A tryptophan on one strand of a Bacillus lipoprotein is the most distinctive residue of the site explored here, where it is joined by leucines, glutamines and a few charged side chains. The binder is a 116-residue nanobody.

Target sequence: MTRTIWTCLFMLLLATSLCACQSVQQFESKRPSAEEVLALDEQADLFQWGKTVYEANVDWTHQLTVTKDQQLGVIQKTAAKHFHHGTATHLKKGTAIYSVKERNDLLIAELNGQIIIYAAHAEG

Starting nanobody: EVQLVESGGGLVQAGGSLRLSCAASGSISDDDIVGWYRQAPGKQRVVVASIVGESDTYYSNSVKGRFTISRDNAKNTVYLQMNSLKPEDTAVYYCWLWRPYGGFYWGQGTQVTVSS

Computed backbone of the complex, before any changes:
Amino acid sequence: MTRTIWTCLFMLLLATSLCACQSVQQFESKRPSAEEVLALDEQADLFQWGKTVYEANVDWTHQLTVTKDQQLGVIQKTAAKHFHHGTATHLKKGTAIYSVKERNDLLIAELNGQIIIYAAHAEG
Amino acid sequence: EVQLVESGGGLVQAGGSLRLSCAASGSISDDDIVGWYRQAPGKQRVVVASIVGESDTYYSNSVKGRFTISRDNAKNTVYLQMNSLKPEDTAVYYCWLWRPYGGFYWGQGTQVTVSS
Repeated sequence: MTRTIWTCLFMLLLATSLCACQSVQQFESKRPSAEEVLALDEQADLFQWGKTVYEANVDWTHQLTVTKDQQLGVIQKTAAKHFHHGTATHLKKGTAIYSVKERNDLLIAELNGQIIIYAAHAEG
Repeated sequence: EVQLVESGGGLVQAGGSLRLSCAASGSISDDDIVGWYRQAPGKQRVVVASIVGESDTYYSNSVKGRFTISRDNAKNTVYLQMNSLKPEDTAVYYCWLWRPYGGFYWGQGTQVTVSS
């Protein structure tokens, strides 16, 4: 309920204020670091894979159908700072990370038979 | 499109060493993740090691301390140095590359057989 209301308000604010959107686009002109994302949202559920940050609970991914593809590796460390490949804010060490058949900008974490979709923070 | 060609497999006695090579067609970027899977007889393919950039590495627990992954950017080649080999390391070894926004690429595999 509250997240749906927030999402709608955020969308409406973007539609009514073009100046506000400039700050978001400038932050996305380069791939943001995990520290940069966390500075804007301390509660973000993310991990770094390669040099790209992947974040869970991104609204546009909720309606997607995704198929687990190949295991790329596992989360190596859970931490709030000092991010490297395989460092996650919430996922535990040993959590398997998979590619997605349908899209190259998503990864899947698998926990106890449950799939969590993580979306890449792209270069702008 | 990336093509991957493995080499360096063979038969070796337990305790021995082998070095696998994986030559990539075209450049391997710093954003690419390159690594090795292996598939033992009757088992599923599992990740062995991977590397991002020059030194950001992952190793599975079964090979940590014995295997070393590295890359040579000038040759677009990734290596797996396998030391202290055990019969349990017997498998087909596959090179792989995962490119953000570009997908997943694999080689055809090279056999490693470790005799006791």

Both chains are numbered sequentially, not by an antibody scheme. Every structure and outcome is computed, and none has been confirmed by experiment.

At the start, the binder's CDR1 pairs D31 with target R31 in a salt bridge and rests I33 on the tryptophan, target W49. In CDR2, V52 meets target G50 and H85, and Y58 meets target V74 and Q76. CDR3 places W98 against target L72 and L107, Y101 against target D105, A120 and A122, and F104 against target Q70 and L72. Framework Y37 hydrogen-bonds to the backbone of target Q71. Mutations always refer to the binder, and each variant is built on the running best.

## Variant 1: V52Y/Y58W/W98F

The model says V52Y/Y58W/W98F strengthens the interface. Binder Y52 and W58 keep their predecessors' partners, while F98 adds target W49 to L72 and L107, perhaps because a smaller ring settles better among these hydrophobic side chains. Binder I33 also reaches target H85, and Y101 hydrogen-bonds to the backbone of target H121. The credit cannot be divided, and all three mutations carry forward.

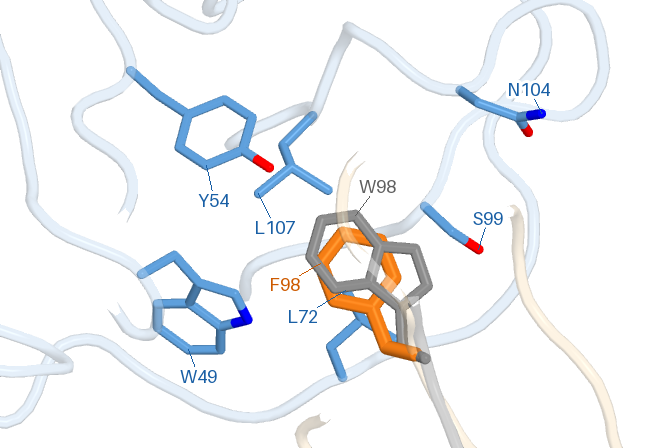
W98F near target W49, L72 and L107, with the old side chain gray, the new one orange and target residues blue. Here and below, any dashes link polar atoms that lie close in one sampled model; the text counts only contacts that most of the models share.

## Variant 2: D31N/G103D

D31N/G103D is predicted to be detrimental to binding. In the running best, binder D31 forms salt bridges with target R31 and K51. Neutral N31 gives up both, though it touches K51 and hydrogen-bonds to its backbone. Binder D103 finds no stable partner, where glycine grazed target N104. Either mutation could be responsible.

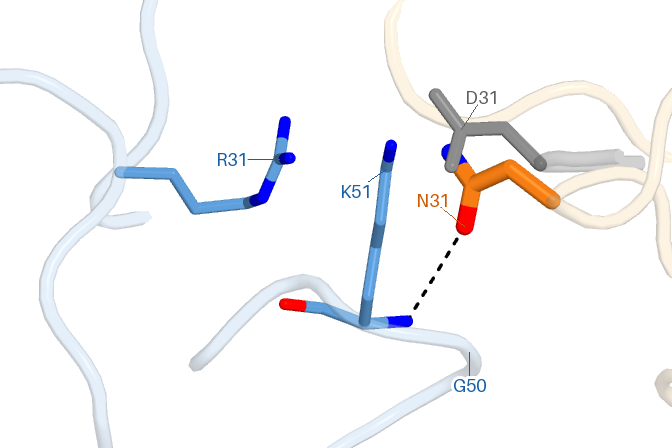
D31N beside target R31, G50 and K51.

## Variant 3: D56S/F98P/Y101F

D56S/F98P/Y101F disfavors binding in the prediction. Binder P98 only brushes target L72, giving up W49 and L107. Binder F101 retains little of the tyrosine's contact, and S56 eases away from target H85. The pose shifts too, costing binder D31 its salt bridge to target R31 and Y37 its hydrogen bond.

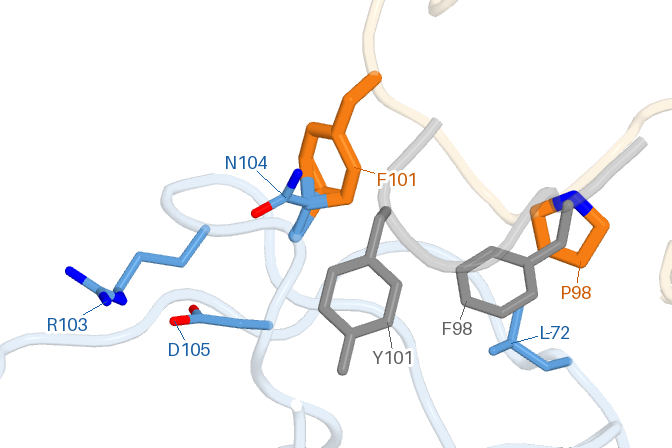
Y101F and F98P near target L72, N104 and D105, with the old binder laid onto the new pose.

## Variant 4: D56Q/G103S

Predicted binding by D56Q/G103S trails that of the running best. Binder Q56 still lies against target H85, and S103 skims target N104 as glycine did. Elsewhere, binder W58 loses target Q76, and Y37 shifts its packing from target Q71 to Q70. These small movements offer no clear explanation.

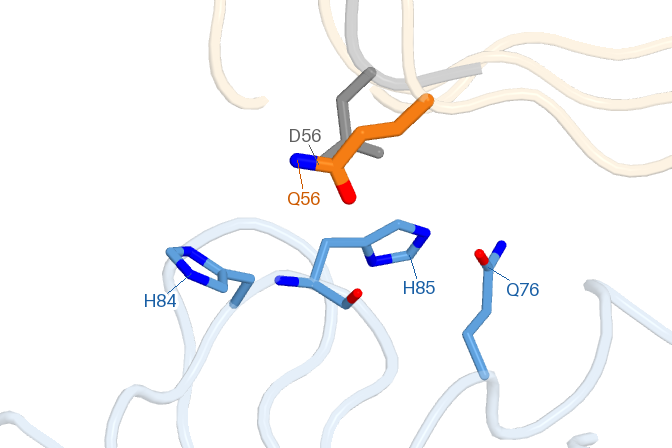
D56Q beside target Q76, H84 and H85.

## Variant 5: D31E/Y52G/Y101S

D31E/Y52G/Y101S appears strongly detrimental to modelled binding. Binder E31 keeps the salt bridge to target R31 but not that to K51. Binder G52 lets go of target G50 and H85, and S101 leaves target D105, A120, H121 and A122. Removing two aromatic rings at once plausibly uncovers too much surface.

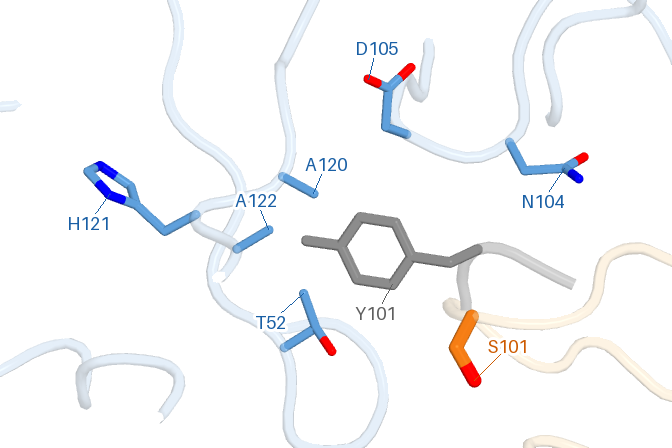
Y101S near target D105, A120, H121 and A122.

## Variant 6: Y52R/G103E

Y52R/G103E is predicted to weaken binding greatly. The model cannot place this variant reliably, so there are no new contacts to read. One mutation puts a long, charged side chain where tyrosine covered target G50 and H85, and the other replaces a flexible CDR3 glycine. Their effects cannot be separated.

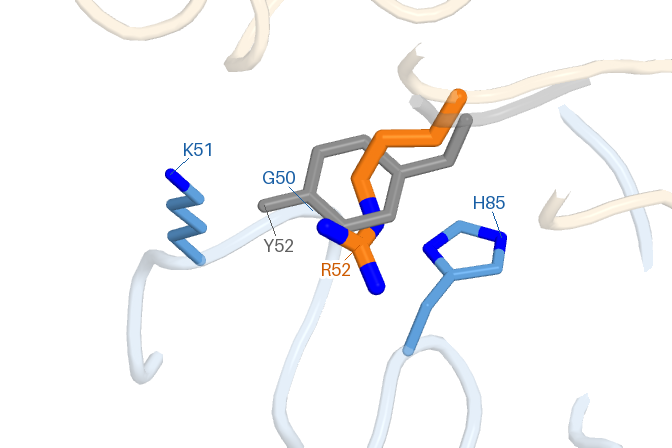
Y52R near target G50, K51 and H85.

## Variant 7: F98Y

The model says F98Y weakens the interface. Binder Y98 keeps target W49, L72 and L107 and even hydrogen-bonds to target Y54, while binder W58 loses target Q76. The new bond may not repay the cost of burying a hydroxyl in hydrophobic surroundings, or may nudge the binder out of position. An extra hydrogen bond is not automatically a gain.

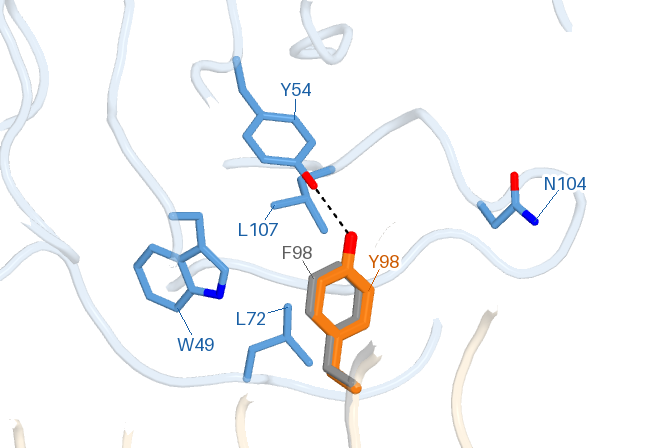
F98Y among target W49, Y54, L72 and L107.

## Variant 8: Y52T/D56F/Y101F

Y52T/D56F/Y101F is predicted to be roughly neutral for binding. Binder T52 keeps target G50 and H85, and F56 spreads over target Q76, H84 and H85. Binder F101 preserves the ring's packing, adds target T52, and trades the hydrogen bond to target H121 for a backbone one with target N104. The tyrosine hydroxyl may be dispensable, although gains and losses could be cancelling. The running best stays.

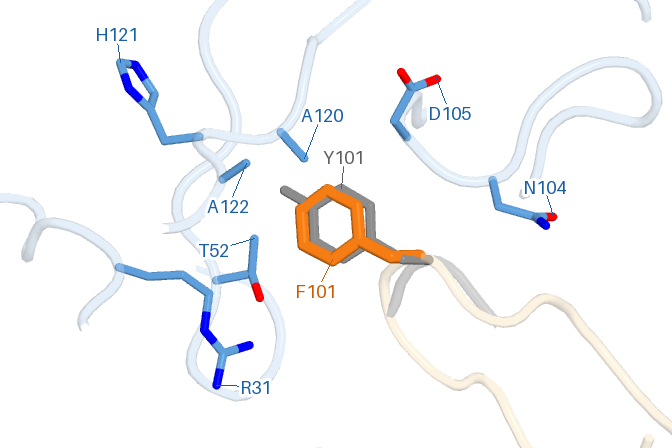
Y101F near target T52, N104, D105, A120 and A122.

## Variant 9: F104L

In the prediction, F104L in CDR3 favors binding. Leucine touches the same target residues, Q70 and L72, and binder Y37 now packs against Q70 as well. A smaller, branched side chain may fit this spot more comfortably than a flat ring. F104L joins the running best.

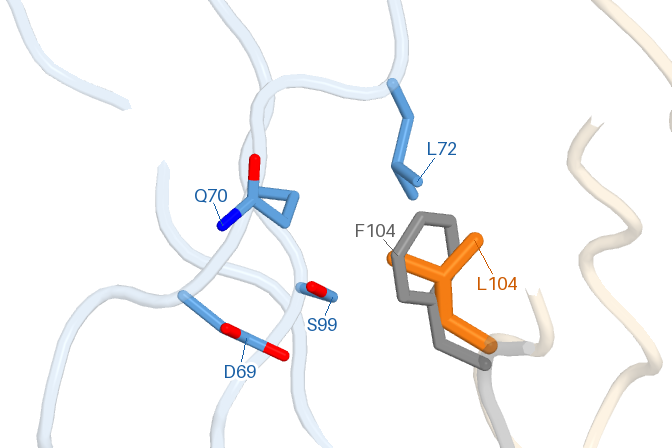
F104L beside target Q70 and L72.

## Variant 10: I33W/L104F

Predicted binding by I33W/L104F falls far behind that of the running best, and no trustworthy pose emerges. Binder I33 sat among target W49, G50 and H85, where an indole may lack room. The second mutation undoes the previous gain, so the tryptophan's own share is uncertain.

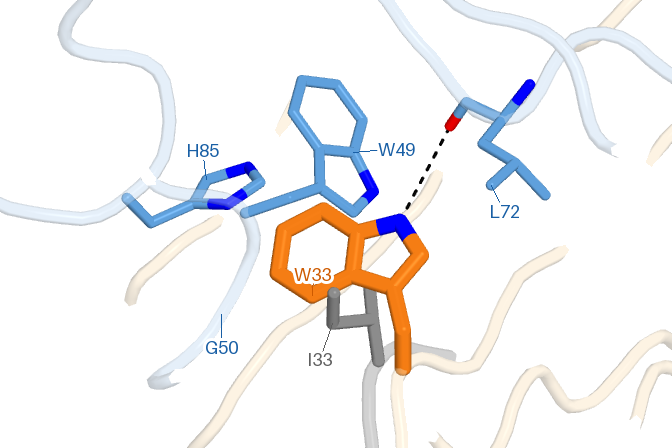
I33W near target W49, G50 and H85.

## Variant 11: Y101S

Y101S appears detrimental to modelled binding. Serine merely grazes target N104, abandoning the surface formed by target D105, A120 and A122. Binder Y37 also loses its hydrogen bond, and L104 loses target L72. Tested alone, this mutation suggests that the ring both covers its own patch and steadies the wider interface.

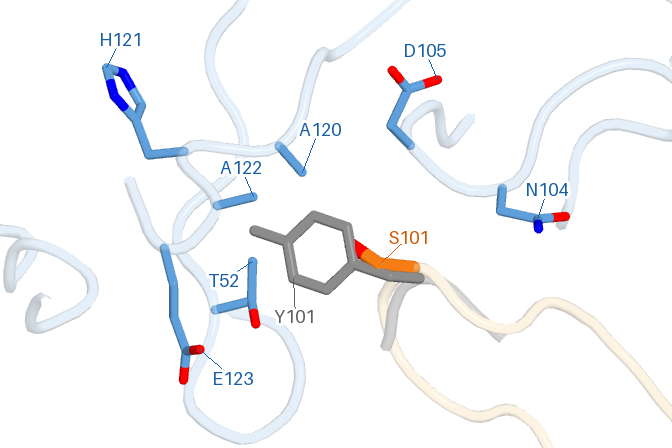
Y101S near target N104, D105, A120 and A122.

## Variant 12: G103L/L104M

G103L/L104M is predicted to weaken binding sharply. Binder M104 holds target L72 but loses Q70, and L103 makes no more contact than glycine. These modest changes hardly explain so large a drop. Glycine allows backbone angles that other residues resist, so strain in CDR3 is one possibility.

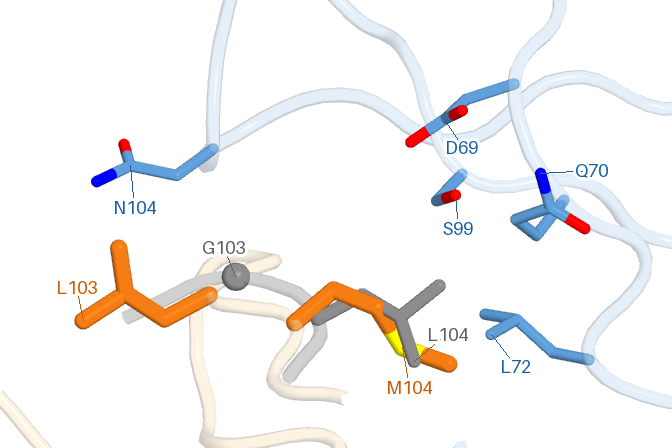
L104M and G103L near target Q70, L72 and N104.

## Variant 13: W58L

The model says W58L leaves the interface about as strong as before. Leucine keeps target Q76 but gives up G73 and V74, which suggests that the indole's extra coverage adds little. Binder W58 is retained.

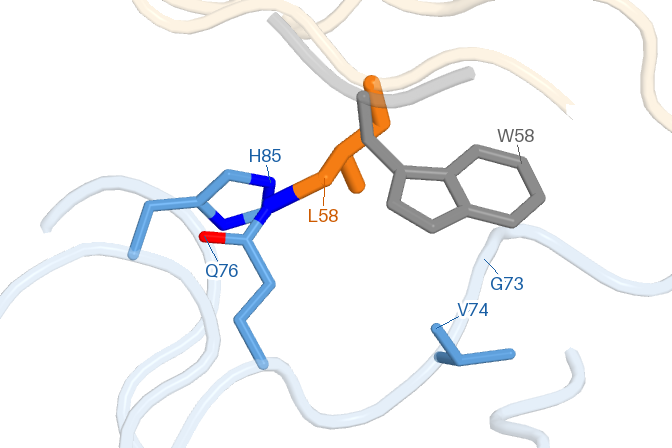
W58L beside target G73, V74 and Q76.

## Variant 14: D31Y/Y52S

D31Y/Y52S is predicted to be beneficial for binding. Binder Y31 replaces the salt bridge with packing against target R31 and K51, whose long side chains can lie along an aromatic face. Binder S52 keeps target H85 but releases G50. Binder Y101 gains a backbone hydrogen bond with target N104, and W106 meets target Q70. Neither mutation is isolated, and both carry forward.

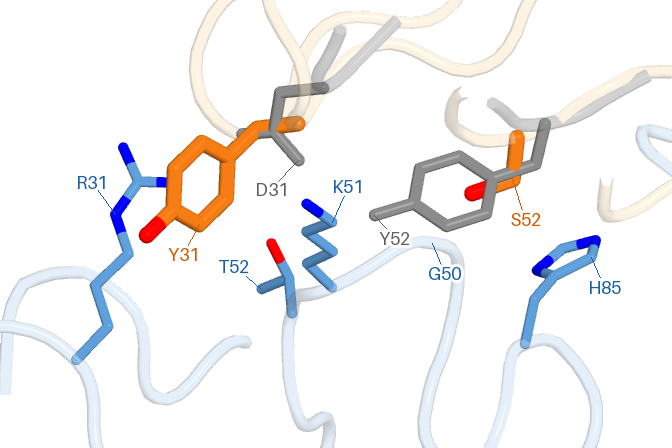
D31Y and Y52S near target R31, G50, K51 and H85.

## Variant 15: G102R

G102R has a neutral influence on predicted binding. Where glycine brushed target N104, the new residue hydrogen-bonds to it through its backbone. The arginine side chain finds no partner, which may be why little changes. Glycine stays.

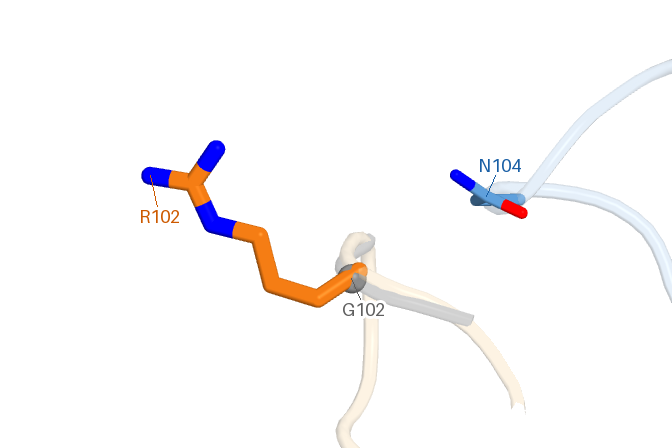
G102R beside target N104.

## Variant 16: Y31D/I33E/L104F

Predicted binding by Y31D/I33E/L104F lags far behind that of the running best. Binder D31 restores the salt bridge to target R31, and F104 keeps the leucine's partners. Binder E33 hydrogen-bonds to target W49 and touches L72, but loses G50 and H85, while binder F98 loses W49. A carboxylate probably suits this hydrophobic patch poorly, though both reversions may contribute.

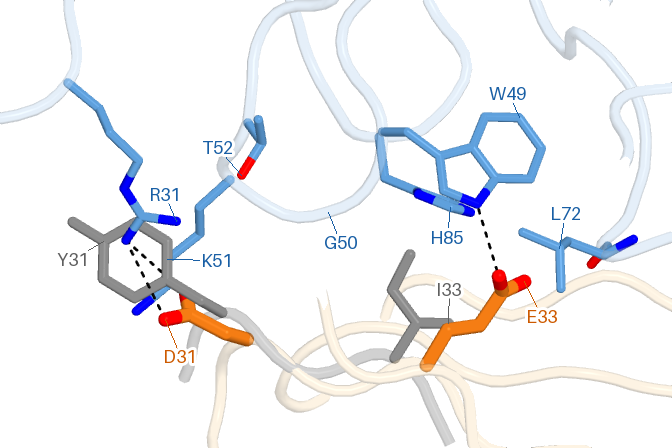
I33E and Y31D near target R31, W49, K51, L72 and H85.

## Variant 17: Y31D/D56T/G103H

Y31D/D56T/G103H appears detrimental to modelled binding. Binder D31 again pairs with target R31, but neighboring D30 loses its salt bridge to target K51. Binder T56 stays on target H85, H103 makes no lasting contact, and Y101 loses its backbone bond to target N104. No single mutation can be blamed.

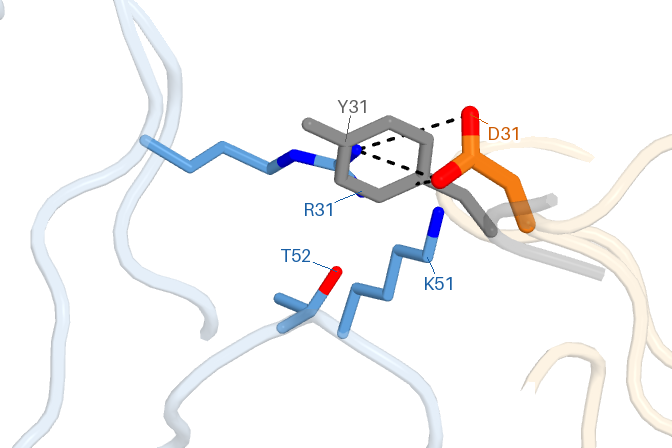
Y31D beside target R31, K51 and T52.

## Variant 18: F98V/G102L/G103L

F98V/G102L/G103L is predicted to weaken binding severely, and the model settles on no dependable pose. Valine may be too short to span target W49, L72 and L107, while replacing both glycines may restrict the loop's shape.

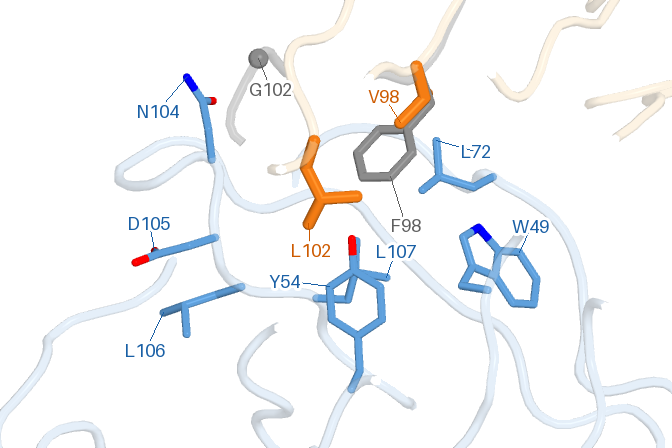
G102L and F98V near target W49, L72, N104 and L107, with the variant laid onto the earlier design's pose.

## What the target wants

Variant 14 is the overall best, carrying D31Y/V52S/Y58W/W98F/F104L relative to the start. It is predicted to bind far better than the starting nanobody, with a confidently modelled interface.

Final nanobody: EVQLVESGGGLVQAGGSLRLSCAASGSISDYDIVGWYRQAPGKQRVVVASISGESDTWYSNSVKGRFTISRDNAKNTVYLQMNSLKPEDTAVYYCWLFRPYGGLYWGQGTQVTVSS

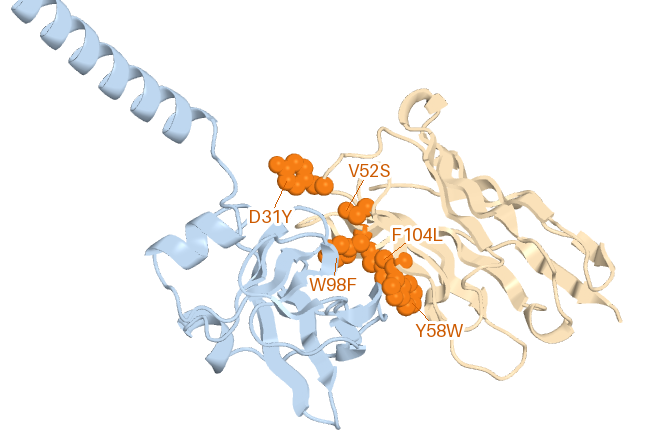
The whole final complex, with the target pale blue, the binder pale orange and the side chains that differ from the start as orange spheres.

The predictions favor a compact hydrophobic core over target W49, L72 and L107, built from binder I33, F98 and L104. Single mutations support phenylalanine over tyrosine at binder position 98 and leucine over phenylalanine at 104. They also favor a ring over serine at 101, covering target D105, A120 and A122.

Around this core, the best design lays binder Y31 against target R31 and K51, pairs D30 with K51, and keeps Y37 bonded to the backbone of target Q71. Binder position 52 accepts serine, threonine or tyrosine near target H85, while 58 tolerates leucine and 102 tolerates arginine.

The predictions caution against tryptophan or glutamate at binder position 33, glycine or arginine at 52, proline or valine at 98, and any replacement of G103. Each of these appears only alongside other mutations, so the warnings are provisional, but every variant containing one is predicted to bind less well.